Nanobody substitutions against a Holophagaceae carrier domain-containing protein

The target was a carrier domain-containing protein from Holophagaceae, possibly just one domain of it: MPPKTQDEILQWVRAALKTNFQLDPRSVHLDSNLFTDLGLDSIDEVELAQHMQEFTGRRLAPDDFRVLCTVEDVVLSVQKMLEA

The starting nanobody, numbered sequentially rather than by an antibody scheme, was: QVQLQESGGGLVQAGGSLRLSCAASGNISNINDMGWYRQAPGKEREFVASITRGGITRYADSVKGRFTISRDNAKNTVYLQMNSLKPEDTAVYYCAVVGWDEDNDWQLTVYWGQGTQVTVSS

Predicted starting complex, target first:
């Protein structure tokens, strides 16, 4: 299967945030902070991590979850999970 | 397999202080975030504060400067010091703990306490 680009992963992230957290995808940017900009608390980040695992079929490593701060961090983590 | 034991709630006059505690026990060896949420009657549960394993804190704007979260990693216990309490802080406060459960295929799991009532009178 061809690898997914970061833009394709970003589009998945925007769709997931819209579907699961009712966020407007037009307001979601790579530099958006998950907590301060998007209002996702730690429990929401757990739910997001569960969606990332479902999407990739891979487990998100504890150290990779701990560093998730921005949308870009999510995109890069998903990319890493897909390439493993 | 993971239990959360909350304590420290009660009735207090406006301007007073309370300290909440939540101890996590059981088979949770890889705890990440610990935190507090609250739910007032007729309102959605809302985030209050959280603290990472490394000590990074986050606060809801409504409690910044009044509440202080801390944790004791050796005891798997999170604390919420609530100062300058206001009637609008009245709610059931829930402890929440995030971790990977070794006995459940290392799944990322959120554990909730039963809640402790905090009532702030005028």
């Amino acid at each position: 299967m061809p690898p997914k680009t970061q833009d394709e992963i970003l589009q998945w992230v925007r769709a997931a945030l819209k579907t699961n957290f009712q966020l407007d995808p037009r307001s979601v940017h790579l530099d958006s902070n998950l907590f301060t900009d998007l209002g996702l608390d730690s429990i929401d980040e757990v739910e997001l991590a569960q969606h990332m695992q479902e999407f990739t079929g891979r487990r998100l490593a504890p150290d990779d979850f701990r560093v998730l701060c921005t949308v870009e961090d999510v995109v890069l983590s998903v990319q890493k999970m897909l390439e493993a | 397999q993971v239990q959360l034991q909350e304590s420290g709630g009660g009735l207090v006059q406006a301007g007073g202080s309370l300290r909440l505690s939540c101890a996590a026990s059981g088979n949770i060896s890889n705890i990440n975030d610990m935190g507090w949420y609250r739910q007032a009657p007729g309102k959605e549960r809302e985030f209050v504060a959280s603290i990472t394993r490394g000590g990074i804190t986050r606060y809801a704007d409504s409690v910044k400067g009044r509440f202080t979260i801390s944790r004791d990693n050796a005891k798997n216990t999170v604390y919420l010091q609530m100062n300058s309490l206001k009637p609008e802080d009245t709610a059931v406060y829930y402890c929440a703990v995030v971790g990977w459960d070794e006995d459940n295929d290392w799944q990322l799991t959120v554990y909730w306490g039963q809640g402790t009532q905090v009532t702030v009178s005028s």

All structures and binding effects here were predicted by computation, and none was measured.

Trial 1. Following V98->F and L108->A, both in CDR3, the nanobody was predicted to bind more weakly. One side chain grew into an aromatic ring while the other shrank to a methyl group. Neither the starting design nor the variant could be placed reliably on the target, so no contacts explained the difference. The starting design remained the template.

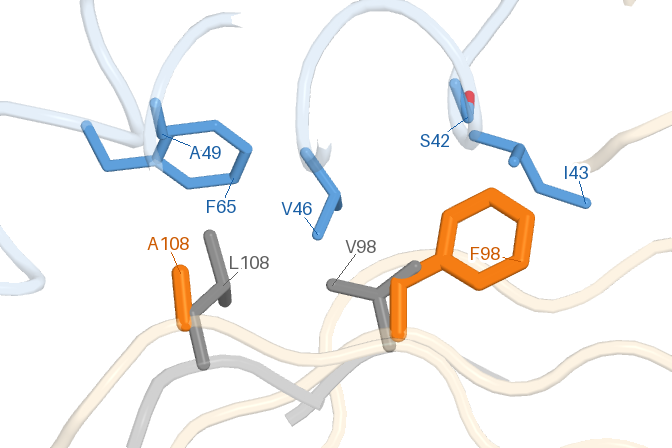
V98->F and L108->A near target S42, I43, V46 and F65, with old side chains gray, new ones orange and target residues blue. Each close-up shows one of several predicted models, with close polar atoms joined by dashes; the discussion ignores those that don't recur across predictions.

Trial 2. The variant with D33->L in CDR1 and R58->Y in CDR2 performed worse than the template in the predictions. It gave up two charged side chains for greasier ones. The binding mode was still uncertain, leaving the cause unknown, and both substitutions were dropped.

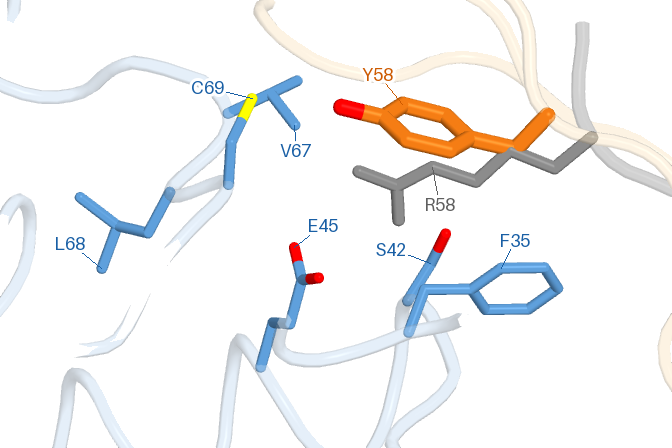
Binder R58->Y with target F35, S42, E45 and L68.

Trial 3. The computed effect of T52->I in CDR2 and V98->I in CDR3 was favorable, and a defined binding mode emerged. Binder I98 rested against target S42, I43 and V46, while I52 made no consistent contact. Isoleucine keeps valine's branching and adds a carbon, which plausibly suited this largely nonpolar helical patch, although the two substitutions were not tested apart. Both entered the template.

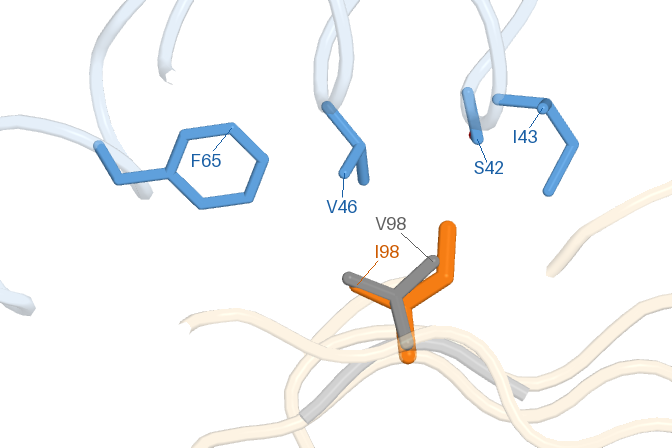
V98->I with target S42, I43, V46 and F65.

Trial 4. Calculations indicated that D33->Y together with R53->Y in CDR2 disfavored complex formation. In the template, binder D33 hydrogen-bonded to target S42, and binder R53 sat near the equally positive target R66. The tyrosines removed that like-charge pairing, but the variant no longer had a reliable placement. Losing the carboxylate or adding two bulky rings may have been responsible. The template was unchanged.

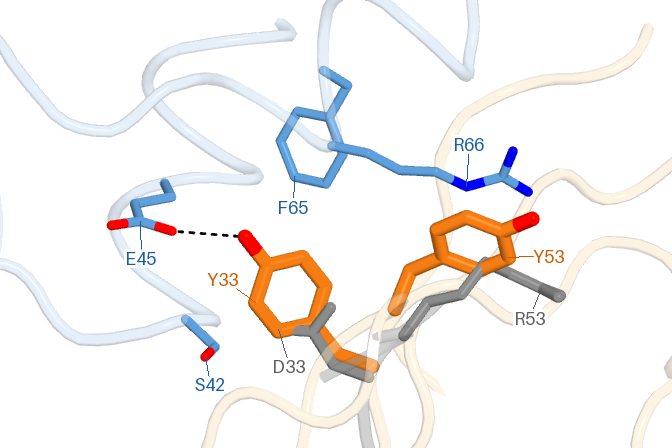
D33->Y and R53->Y with target S42, E45, F65 and R66.

Trial 5. With W100->F and L108->Y in CDR3, predicted binding stayed about level. Binder W100 had touched target P62 and F65, whereas the smaller phenylalanine reached only P62. Y108 kept leucine's contacts with target V46 and F65 and added hydrogen bonds to the backbone of L60 and A61. Elsewhere, binder Y37 gained a hydrogen bond to target D41 and binder W106 met target R59, but I98 lost target I43. Gains and losses may have canceled, and neither substitution was kept.

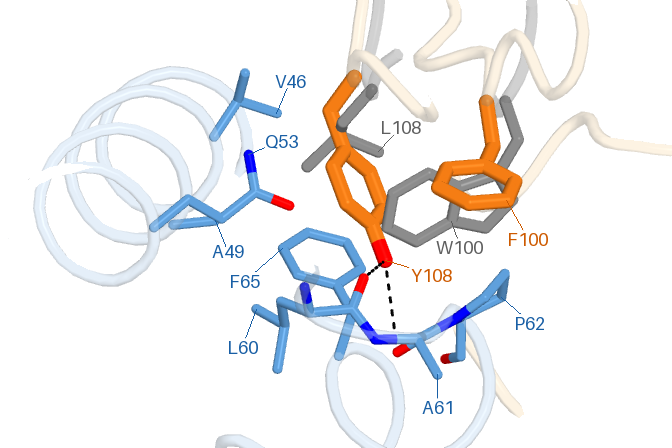
W100->F and L108->Y with target V46, L60, A61, P62 and F65.

Trial 6. The D33->E and A96->L substitutions boosted predicted affinity. The longer acid preserved the hydrogen bond to target S42, though it came near the negative target E45. In CDR3, A96 had made no lasting contact, but leucine reached target I43, which binder I98 now released. Framework Y37 also formed hydrogen bonds to target D41 and the I43 backbone. Covering a nonpolar side chain while keeping the polar contact beside it probably helped. The pair was carried forward.

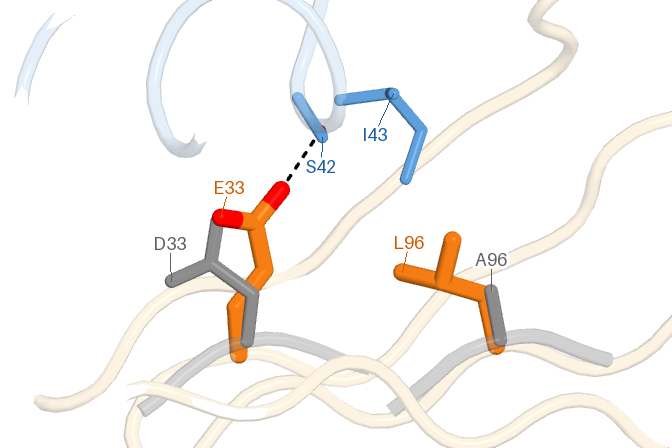
D33->E and A96->L with target S42 and I43.

Trial 7. Following N32->I in CDR1 and Q107->G in CDR3, modelled binding was stronger. Binder N32 had lain against target F65, and isoleucine covered both F65 and P62, a sensible match for two nonpolar rings. Q107 had lacked a stable contact, and glycine only grazed target R59, but its flexibility may have let CDR3 settle differently. Binder W100 traded target F65 for R59 and L60, the E102 backbone hydrogen-bonded to target R59, and L108 lost target V46. Both substitutions joined the template.

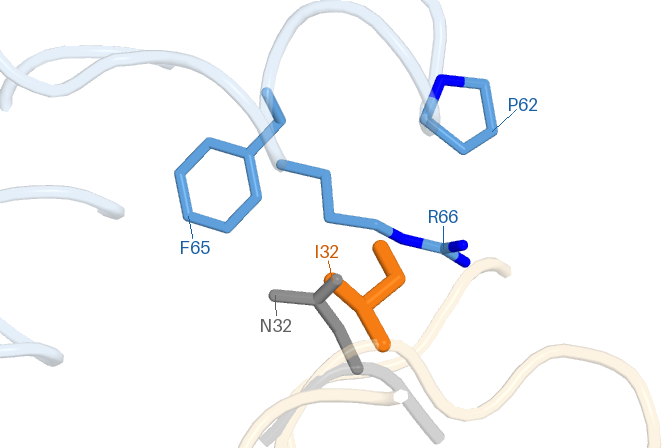
N32->I with target P62, F65 and R66.

Trial 8. The variant carrying W100->A and W106->Q in CDR3 was predicted to perform worse than the template. W100 had spanned target R59, L60, A61 and P62, while alanine touched only P62. Position 106 exchanged packing against target Q53 for a backbone hydrogen bond to it. Target R59 also lost its salt bridge with binder E102 and its hydrogen bonds to the E102 and N104 backbones. This suggested that at least one tryptophan helped hold CDR3 against the target loop, and both stayed.

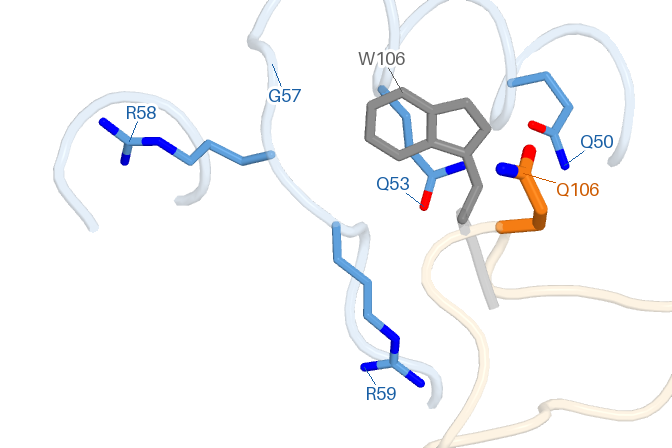
W106->Q with target Q53, G57, R58 and R59.

Trial 9. The predicted effect of I98->T and N104->K in CDR3 was strongly detrimental. Threonine kept target V46 but lost S42, while K104 retained asparagine's backbone hydrogen bond to target R59. Binder I32 lost target P62 and E102 lost both links to R59, despite new packing of binder E33 on target S42 and L108 on target V46. A smaller, polar residue on the helical patch or a positive charge near R59 could each have hurt. Neither was adopted.

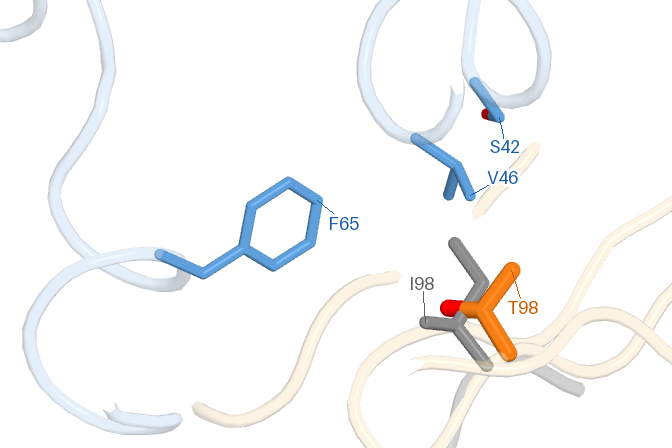
I98->T with target S42, V46 and F65.

Trial 10. Calculations indicated that W100->F and W106->D disfavored the complex. Phenylalanine covered target A61 and P62 but no longer R59 and L60. Aspartate replaced the packing on target Q53 with a backbone hydrogen bond, and binder E102 again lost both links to target R59. W100->F had been part of a neutral pair in trial 5, so the cost may have come from D106, the altered template or the missing Y108. Both tryptophans were retained.

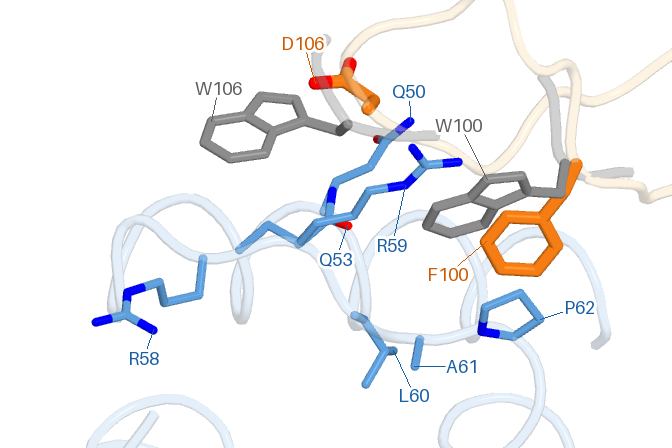
W100->F and W106->D with target Q53, R59, L60, A61 and P62.

Trial 11. With E33->D and I98->N in place, predicted binding fell sharply. The shorter acid lost the hydrogen bond to target S42 yet stayed near target E45. N98 still touched target V46 and hydrogen-bonded to the S42 backbone instead of packing against that residue. Binder I32 lost target P62, and E102 let go of target R59. Together with trial 9, this hinted that a polar group was a poor replacement for isoleucine at 98. The template stood.

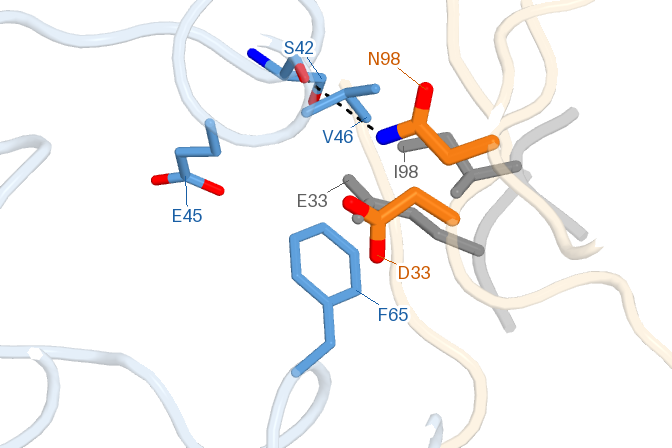
E33->D and I98->N with target S42, E45, V46 and F65.

Trial 12. The I32->V and E33->I substitutions severely compromised predicted affinity. Valine kept target F65 but fell short of P62. I33 lay against target S42 and F65 and removed the like charge near E45, but its side chain could not hydrogen-bond to S42. Binder L108 regained target V46, while E102 lost its backbone bond to target R59. The added nonpolar contacts apparently did not make up for these losses, and the pair was discarded.

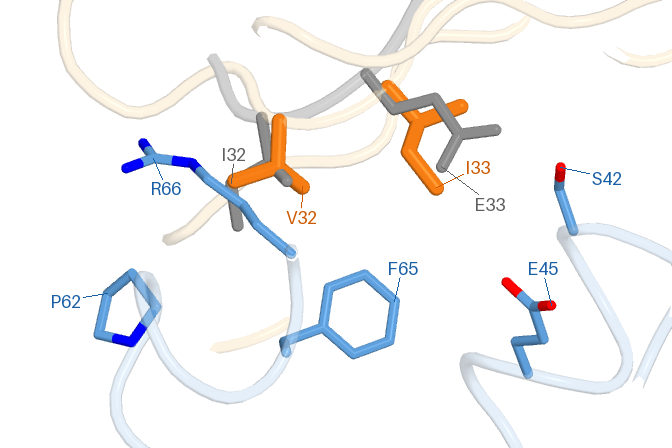
I32->V and E33->I with target S42, E45, P62 and F65.

Trial 13. Following binder R58->P and I98->L, the nanobody was predicted to bind much more weakly. Binder R58 had rested on target F35 and formed a salt bridge with E45, and I98 had contacted target S42 and V46. The variant had no dependable binding mode. Proline cannot form that salt bridge and may have distorted the strand, while leucine branches differently and may have fitted poorly. Neither was kept.

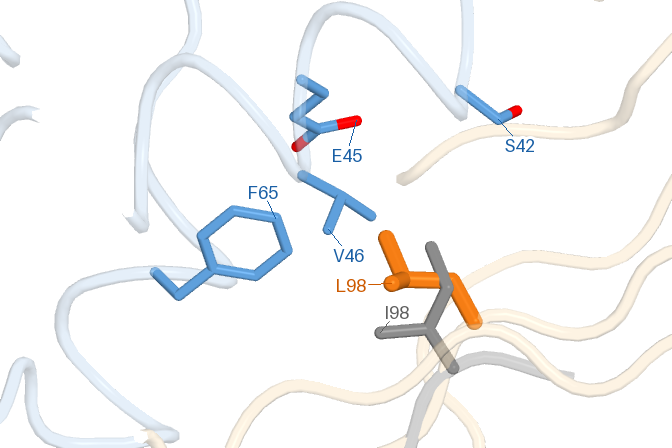
I98->L with target S42, E45, V46 and F65.

Trial 14. The variant with W106->Q and V110->I in CDR3 performed about on par with the template in the predictions. Glutamine replaced tryptophan's packing on target Q53 with hydrogen bonds, one through its own backbone. I110 touched target I43 and V46, just as valine had. Since Q106 was tolerated here, W100->A became the likelier cause of the loss in trial 8. The template did not change.

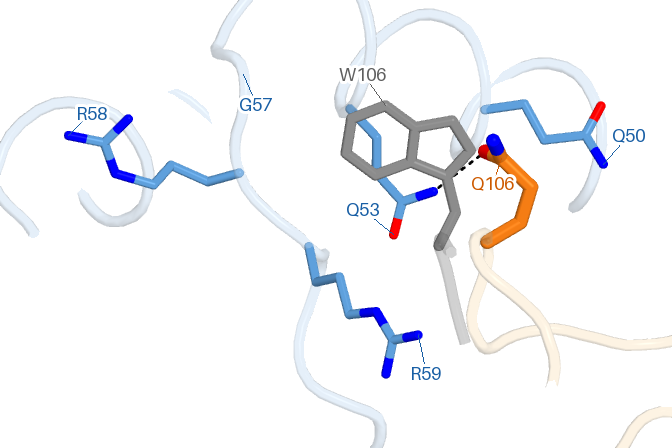
W106->Q with target Q53, G57, R58 and R59.

Trial 15. The computed effect of N30->Q in CDR1 and R53->S in CDR2 was favorable. N30 had made no persistent contact, and glutamine only brushed target P62. Binder R53 had placed a positive charge near target R66, whereas serine hydrogen-bonded to it. Turning a repulsion into an attraction was the likelier explanation, and serine's small size might explain the contrast with tyrosine in trial 4. Both substitutions went into the template.

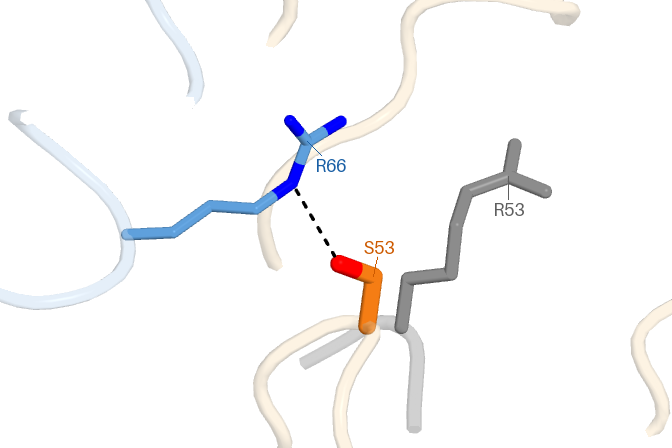
Binder R53->S with target R66.

Trial 16. Calculations indicated that W106->T and G107->E strongly disfavored complex formation. In this template, W106 lay across target Q53, G57, R58 and R59, of which threonine kept only R59. E107 lost glycine's light touch on R59. Binder L108 regained target V46, but E102 and N104 lost their bonds to target R59. Less surface at 106 or less backbone freedom at 107 may have unseated the loop, and both substitutions were rejected.

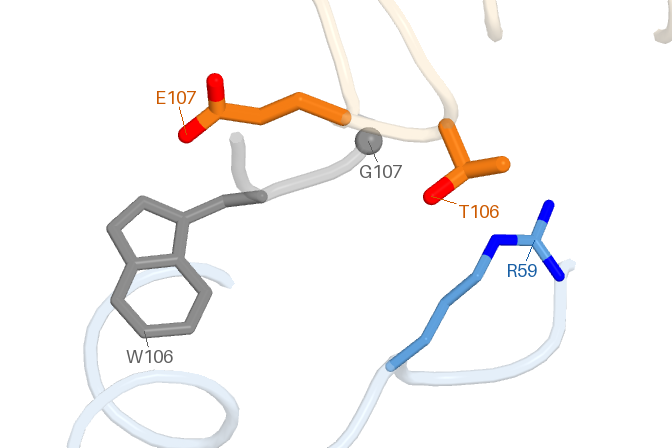
W106->T and G107->E with target R59, the old binder laid onto the new pose.

The best design came from trial 15 and carried N30->Q, N32->I, D33->E, T52->I, R53->S, A96->L, V98->I and Q107->G. It was predicted to bind far better than the starting nanobody, with a confidently modelled interface: QVQLQESGGGLVQAGGSLRLSCAASGNISQIIEMGWYRQAPGKEREFVASIISGGITRYADSVKGRFTISRDNAKNTVYLQMNSLKPEDTAVYYCLVIGWDEDNDWGLTVYWGQGTQVTVSS

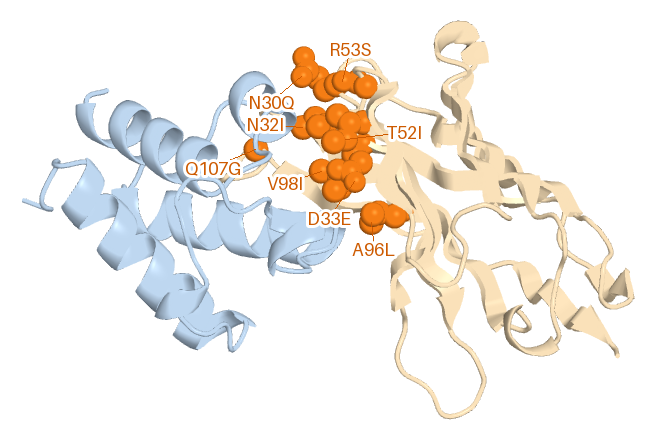
The whole final complex, with the target pale blue, the binder pale orange and side chains that differ from the start as orange spheres.

Overall, the predictions favored nonpolar cover for target I43, V46, P62 and F65, supplied by binder I32, L96, I98, W100, L108, V110 and W112. Beside that patch they favored matched polar partners: binder E33 and S50 for target S42, Y37 for target D41, and a small neutral S53 for target R66. Binder R58 paired with target E45 and joined binder F47 against target F35. Along the target loop they favored a large aromatic at 100, tryptophan or possibly glutamine at 106, and glycine at 107. In the final design, target R59 was held by the backbones of binder E102, N104 and D105 and by the E102 carboxylate.

The predictions argued against polar or reshaped side chains at 98, shrinking 32 or 100, losing the hydrogen bond from 33 or the salt bridge from 58, and placing a positive charge near target R66. Weakened contact between binder E102 and target R59 was a recurring feature of the poorer variants. Because substitutions always came in pairs, these preferences for individual positions remain inferences.